Designing a minibinder for a Flexivirga N-acetyltransferase

The edge of a beta sheet poses two chemical problems for a binder. Its backbone needs precisely aligned hydrogen-bond partners, while the side chains around it mix greasy patches with charges that are costly to pull out of water. The target here, an N-acetyltransferase from Flexivirga, presented such an edge, flanked by helices, to a 90-residue minibinder. Nothing was measured in a lab: all structures and outcomes were computed.

Target sequence: MAALHIAVWRHAYRGLIEQPLLDQLESSHSAQRWERTVTAVQSGKSGNTVLAAFVDAEPVGIIEVGPAQDEDAPRPTEVRSLNVAGRWHGKGVAQALMQEAVGDADAYLWVLRGNERAIVFYRKLGFELDDTERYDDVWRCYDQRMQRPSAAS

Starting binder: MKIDFLRFDEDDDFDADSLRFFRAAFDDDDSNSFQFSEEMVKIFREIRERFGEGLSPKARRKLFIILLKLFFSGGPEFVYAVLKSFLKSN

Backbone model:
């Protein structure tokens, strides 16, 4: 079977995309809007640390940590995201990322409601649900808050 | 097993090691410094060509970090879904 070449994909892709989407992607206005959007997504996160983790030069996970930005934040440090490549789950990568980025500091985070794997993992690191939820307009989902140490301690 | 780390400060330029990683992943630098999956290379190249060529150097680096976070969250289909939704919301 012939390998799919990126140039072939680009030609076919252009023919299959609706014209309004192409105008947004390729116009100078769309590029300027996109640059403002990318910049704005990052701009409220001054003091953020992002760590990428590697095993034998393979990138296997990423963590983002920064100062709390929620008005009623329970701790000064927020774990903004922690993700590990699927084949590396259960091999200590997430724990190593958390230790390197956060250490033993007090912290809080938001986890997708119903993500029981993540909740179990964060409990092993001393986090516990504190019965606070929020609606994420971008993803149209609910997040639940966890904090370390537990609010009830 | 040894886990190594690269640090990316949002407010600073990438240091030499982090810049090498960025170029290898995002600018098709074919050095042997990193082992990328075919899926990561394909989606990062496509996004760079579609969205990245008109961005300032600072915005290109921010886009790269966003793509890394999204890719580890749900793979290439997730990257596409988020970018499509994000473009429509603007």
């Amino acid at each position: 079977m012939a390998a799919l070449h990126i140039a072939v994909w680009r030609h076919a892709y252009r023919g299959l995309i609706e014209q309004p989407l192409l105008d947004q992607l390729e116009s100078s206005h769309s590029a300027q809007r996109w640059e403002r959007t990318v910049t704005a997504v990052q701009s409220g996160k001054s003091g953020n640390t992002v760590l990428a983790a590697f095993v034998d030069a393979e990138p296997v996970g990423i963590i983002e940590v920064g100062p709390a930005q929620d008005e009623d934040a329970p701790r000064p440090t927020e774990v903004r995201s922690l993700n590990v490549a699927g084949r590396w789950h259960g091999k200590g990568v997430a724990q190593a990322l958390m230790q390197e980025a956060v250490g033993d500091a007090d912290a809080y985070l938001w986890v997708l409601r119903g993500n029981e794997r993540a909740i179990v993992f964060y409990r092993k690191l001393g986090f516990e649900l504190d019965d606070t939820e929020r609606y994420d307009d971008v993803w149209r989902c609910y997040d639940q808050r966890m904090q370390r140490p537990s609010a009830a301690s | 097993m040894k886990i190594d780390f690269l640090r990316f400060d949002e407010d600073d330029d990438f240091d030499a090691d982090s810049l090498r990683f960025f170029r290898a992943a995002f600018d098709d630098d074919d050095s042997n410094s990193f082992q990328f999956s075919e899926e990561m290379v394909k989606i990062f190249r496509e996004i760079r060509e579609r969205f990245g060529e008109g961005l300032s150097p600072k915005a290109r680096r921010k886009l790269f970090i966003i793509l890394l976070k999204l890719f580890f969250s749900g793979g290439p289909e997730f990257v596409y879904a988020v970018l499509k939704s994000f473009l429509k919301s603007n």

By the model's reckoning, the L55K/F78Y variant was a far weaker binder than the starting design. The binder's loop residue L55 had rested against target W34 and E35, while F78, in its fourth helix, had no steady partner. The variant could not be placed reliably. A charge beside the tryptophan may have been costly, though the two substitutions were not tested separately.

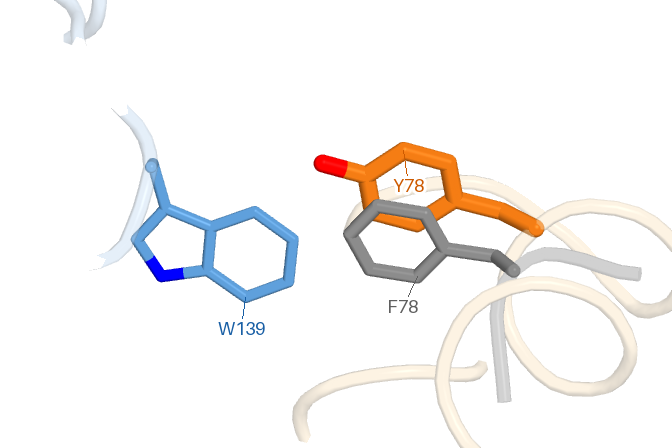
F78Y overlaid on the earlier pose, with the old side chain in gray, the new one in orange and target W139 in blue. Here and below, any dashes link polar atoms that lie close in one sampled model; the description keeps to bonds found in a majority of the models.

Following F51M/F78E, predicted binding was sharply reduced, and no dependable pose emerged. F51, in the binder's second helix, had also leaned on target W34. Flexible methionine may have been a poor stand-in for its flat ring, or glutamate may have disturbed the fourth helix.

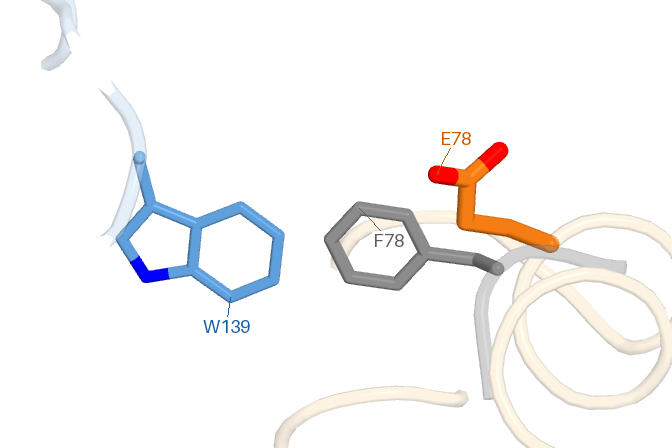
F78E overlaid on the earlier pose, with target W139.

The modelled affinity of F5R/M40F trailed that of the starting design by a wide margin. On the binder's strand, F5 had sat among target A53, A96, L97 and E100, and M40 in the second helix had touched target P59. The new pose was uncertain, but arginine seemed ill suited to the mostly nonpolar patch around position 5.

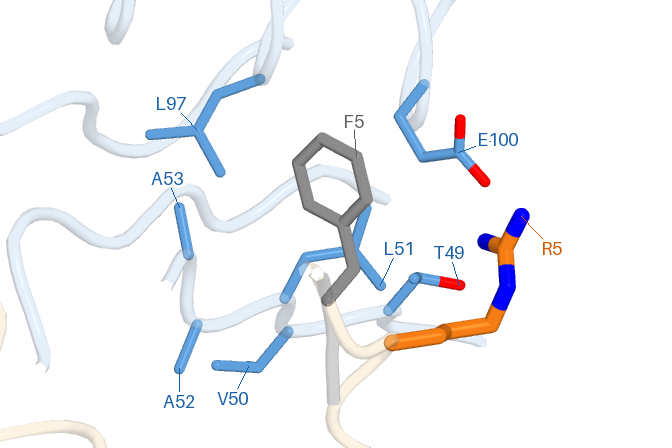
F5R overlaid on the earlier pose, with target T49 through A53, L97 and E100.

The model rated I3V/R45M a much weaker binder than the starting design. Binder I3, just ahead of the strand, had touched target V93, whereas R45 in the second helix had no consistent contact. Valine's shorter reach may have mattered, but there was no trustworthy pose to explain so large a loss.

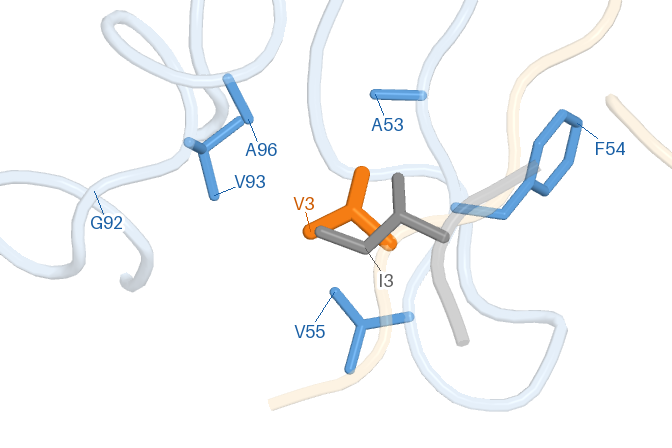
I3V with target A53, F54, V55, V93 and A96.

With F5Y/L70G, computed binding fell steeply and the pose became uncertain. Tyrosine kept the ring of binder F5 but added a hydroxyl, perhaps unwelcome near target A96 and L97. Binder L70 had no steady target contact, yet glycine there could have loosened the third helix.

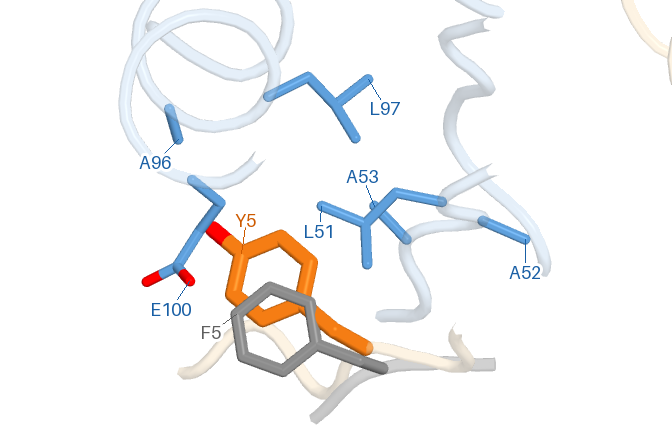
F5Y with target L51, A53, A96, L97 and E100.

The affinity predicted for K2P/F5D fell far short of the starting design's. Binder K2, in the opening loop, had only grazed target F54, V55 and D56. No reliable pose was found, but aspartate at position 5 would give up the ring's packing and bring a negative charge toward target E100.

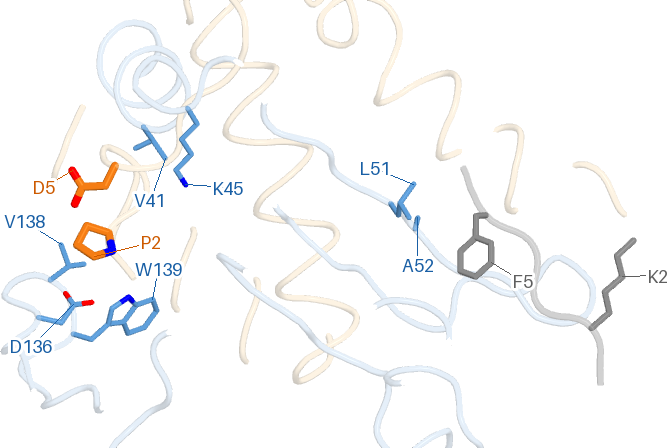
K2P/F5D overlaid on the earlier pose, with target residues including V41, K45, L51, A52 and W139.

In the model, D4W/L6Y bound far more weakly than the starting design. Both strand positions kept their backbone hydrogen bonds, to target F54 and A52 respectively. The tryptophan added packing on target F54 and a hydrogen bond to the backbone of target D56, but the tyrosine lost leucine's contact with F54. The pose shifted, suggesting that the bulkier pair fitted poorly along the sheet edge.

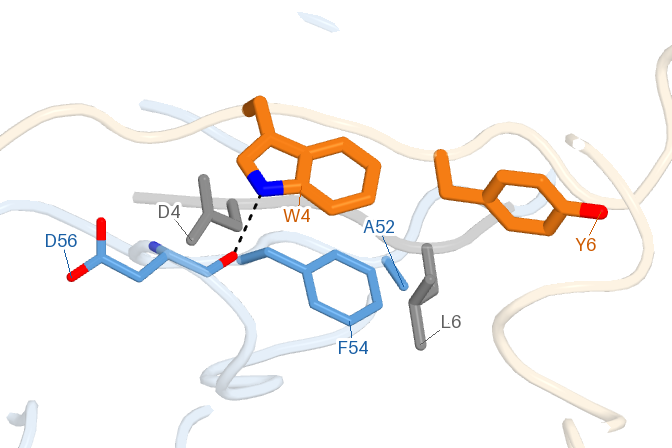
D4W/L6Y with target A52, F54 and D56.

After M1G/K69T, expected binding was greatly reduced, with no convincing pose. Binder M1 had nestled against target V55, W88 and K91, while K69 in the third helix had lain on target I62 and formed a salt bridge with target E64. Glycine has no side chain and threonine no charge, so either loss could have been responsible.

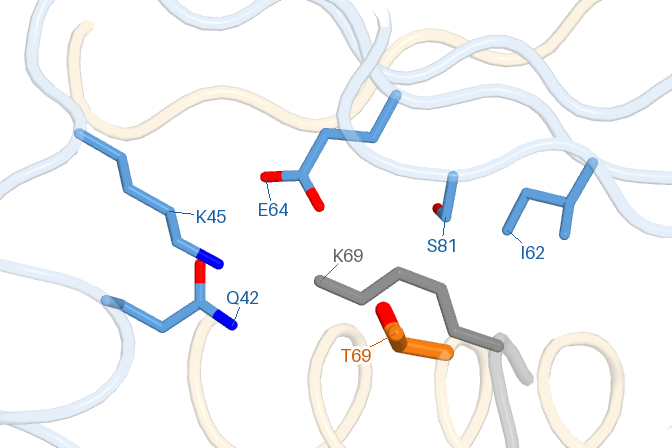
K69T overlaid on the earlier pose, with target Q42, K45, I62, E64 and S81.

The computed affinity of E46K/S56R lagged far behind the starting design's. Binder position 46, in the second helix, had no steady partner before or after. The loop residue S56 had hydrogen-bonded to target E35, and arginine, despite its complementary charge, made no lasting contact. The binder shifted, its F21 leaving target P59 and its F34 leaving target F54. Serine's short reach may have suited this spot.

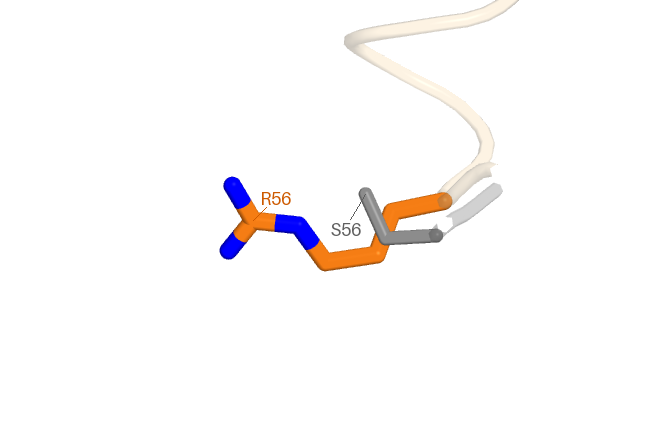
S56R with the old binder overlaid on the new pose and no target residue near enough to draw.

The model judged L6K/R50H a far weaker binder than the starting design and could not settle on a pose. Binder L6 had paired its backbone with target A52 and laid its side chain on target F54, a surface probably less welcoming to lysine. Binder R50, in the second helix, had shown no steady contact.

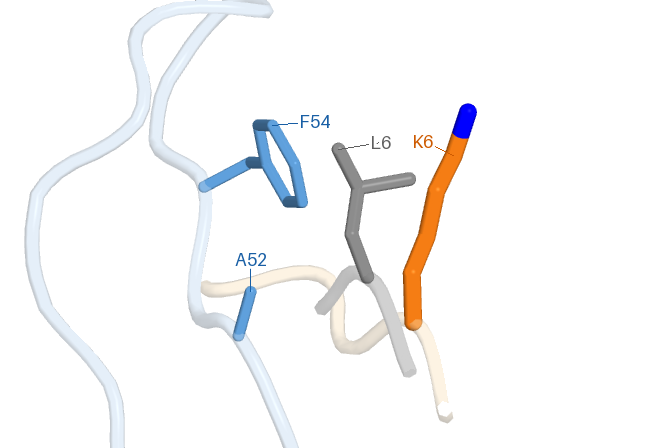
L6K with target A52 and F54.

Following Q35Y/E46M, predicted binding dropped heavily, so the starting design remained the best design so far. Binder Q35, in a loop, had made a backbone hydrogen bond with target A57 and touched both A57 and E58, while binder E46 had no regular partner. Tyrosine may have been too bulky for this turn, though no firm pose showed it.

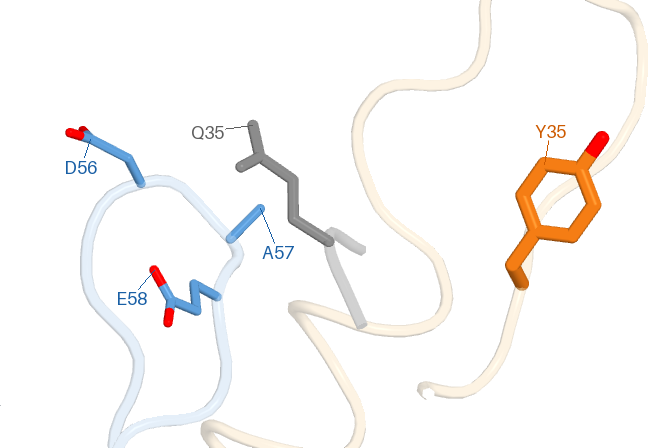
Q35Y overlaid on the earlier pose, with target D56, A57 and E58.

The predicted affinity of Q35N/L70A exceeded that of the starting design, and both substitutions were carried forward. Asparagine kept the backbone bond to target A57 and the contact with E58, and added a hydrogen bond to the backbone of target D56. Alanine at binder position 70 made no steady contact but, unlike glycine, favors a helix. Elsewhere, binder R50 reached target L22 and binder K62 met target T39, while binder L63 left target W34. The shorter amide was a plausible cause of the gain, but was never tested alone.

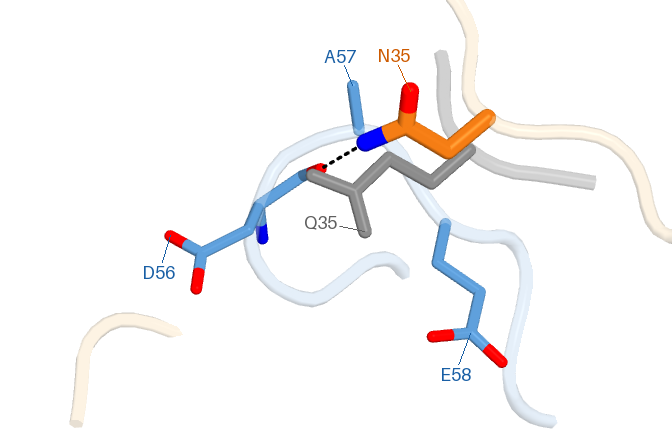
Q35N with target D56, A57 and E58.

By the model's estimate, adding D9Y/F86R made a stronger binder than the best design so far, and this pair was also kept. On the binder's strand, D9 had only brushed target N48 and T49, whereas tyrosine settled against T49. In the fourth helix, F86 had lain against target W34 and V41, but arginine merely skimmed target T37 and V38. Binder R7 gained a salt bridge with target E100, and binder L87 met target T37. Together, these gains may have outweighed the lost packing.

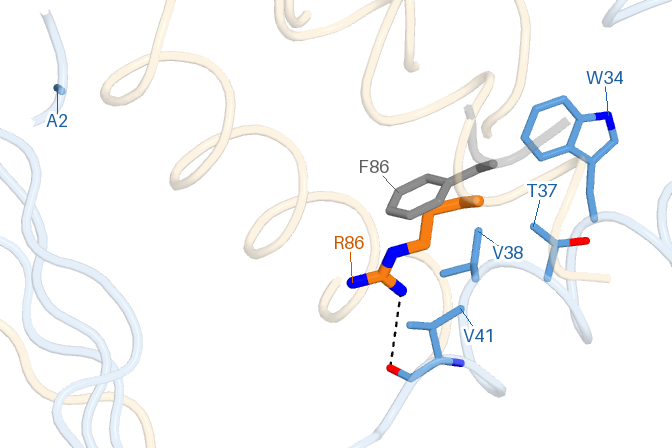
F86R with target A2, W34, T37, V38 and V41.

With D4F/A59E, modelled binding was much reduced from the best design so far. Phenylalanine kept the strand's backbone bond to target F54 and added packing there. In the third helix, A59 had lightly touched target E35, V38 and T39, and glutamate held none of these, perhaps repelled by E35. The pose moved, and binder R50 lost its contact with target L22 and its salt bridge with target E26.

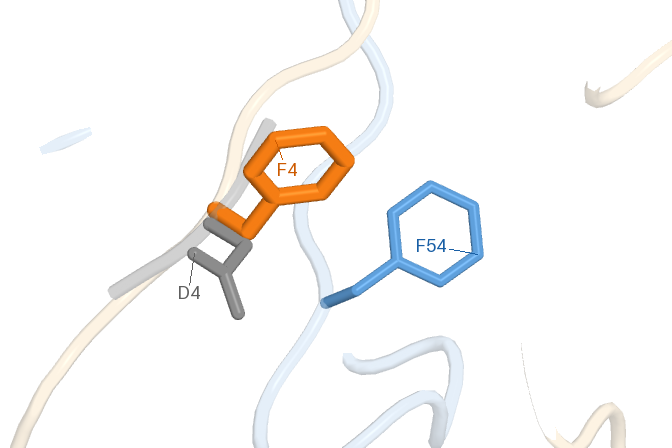
D4F with target F54.

The expected affinity of I66D/G75E fell far below that of the best design so far. Binder I66, in the third helix, had grazed target V38, and aspartate lost even that. Loop position 75 had no steady contact either way. As the pose shifted, binder E10 lost its backbone bond with target N48 and binder F21 left target P59. The substituted residues' own contacts explained little, though the new charges may have disturbed the binder's fold.

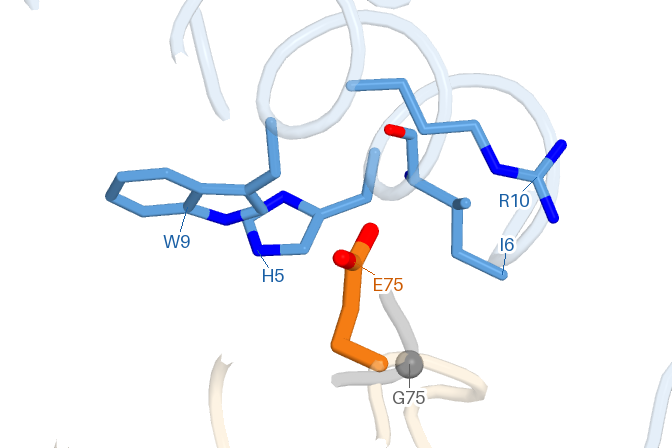
G75E with target H5, I6, W9 and R10.

The model made S33N/V79L a far weaker binder than the best design so far. Binder loop position 33 still just brushed target A57, and position 79 in the fourth helix still lacked a steady partner. Yet the pose shifted, and binder R50 parted from target L22 and E26. The local contacts did not reveal why.

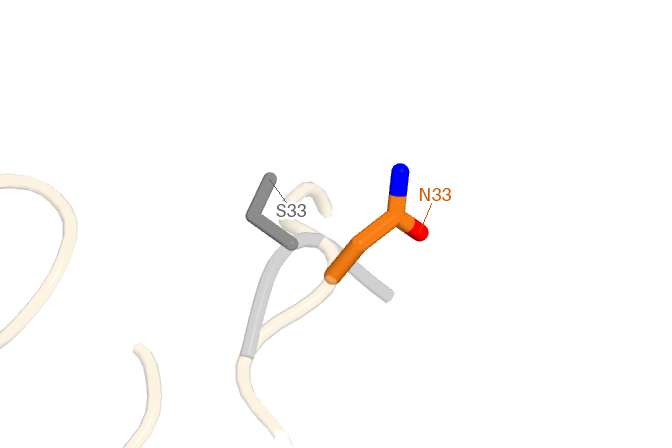
S33N with the old binder overlaid on the new pose and no target residue near enough to draw.

The best design overall carried D9Y/Q35N/L70A/F86R. Its interface was modelled with confidence, and its predicted binding was far stronger than at the start.

Final binder: MKIDFLRFYEDDDFDADSLRFFRAAFDDDDSNSFNFSEEMVKIFREIRERFGEGLSPKARRKLFIILLKAFFSGGPEFVYAVLKSRLKSN

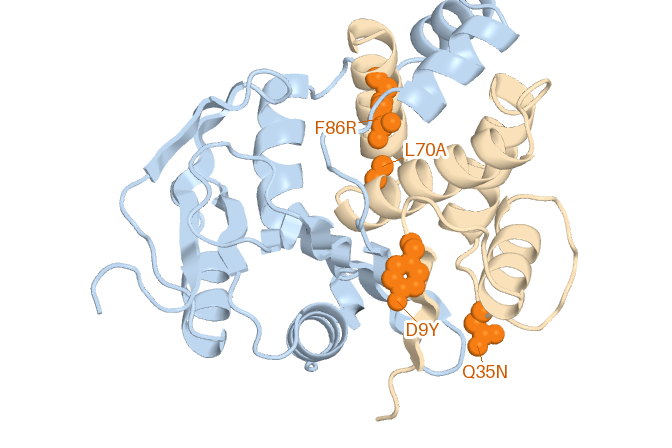
The final complex, with the target in pale blue, the binder in pale orange and the side chains changed from the start as orange spheres.

The predictions favored a binder strand whose positions 4, 6 and 8 paired backbones with target F54, A52 and V50, supported by nonpolar side chains at binder M1, I3, F5 and L6. Binder F21, F36, M40 and F72 gathered around target P59, and binder F51, L55 and L87 covered target W34. In the final model, binder F78 and A81 also lay against target W9 and W139. The favored polar groups were small hydrogen-bonding side chains at binder 35 and 56, positive charges at binder 7, 50 and 69 facing target E100, D23/E26 and E64, and a negative one at binder 77 facing target R10.

Because substitutions always came in pairs, the lesson at any one position remained an inference. The predictions disfavored variants that put charge in place of nonpolar contacts, shortened binder M1, I3 or K69, or placed bulky side chains at binder 4, 35 or 56. An extra local contact did not rescue a variant whose pose had shifted, and positions with little target contact were not automatically safe to change.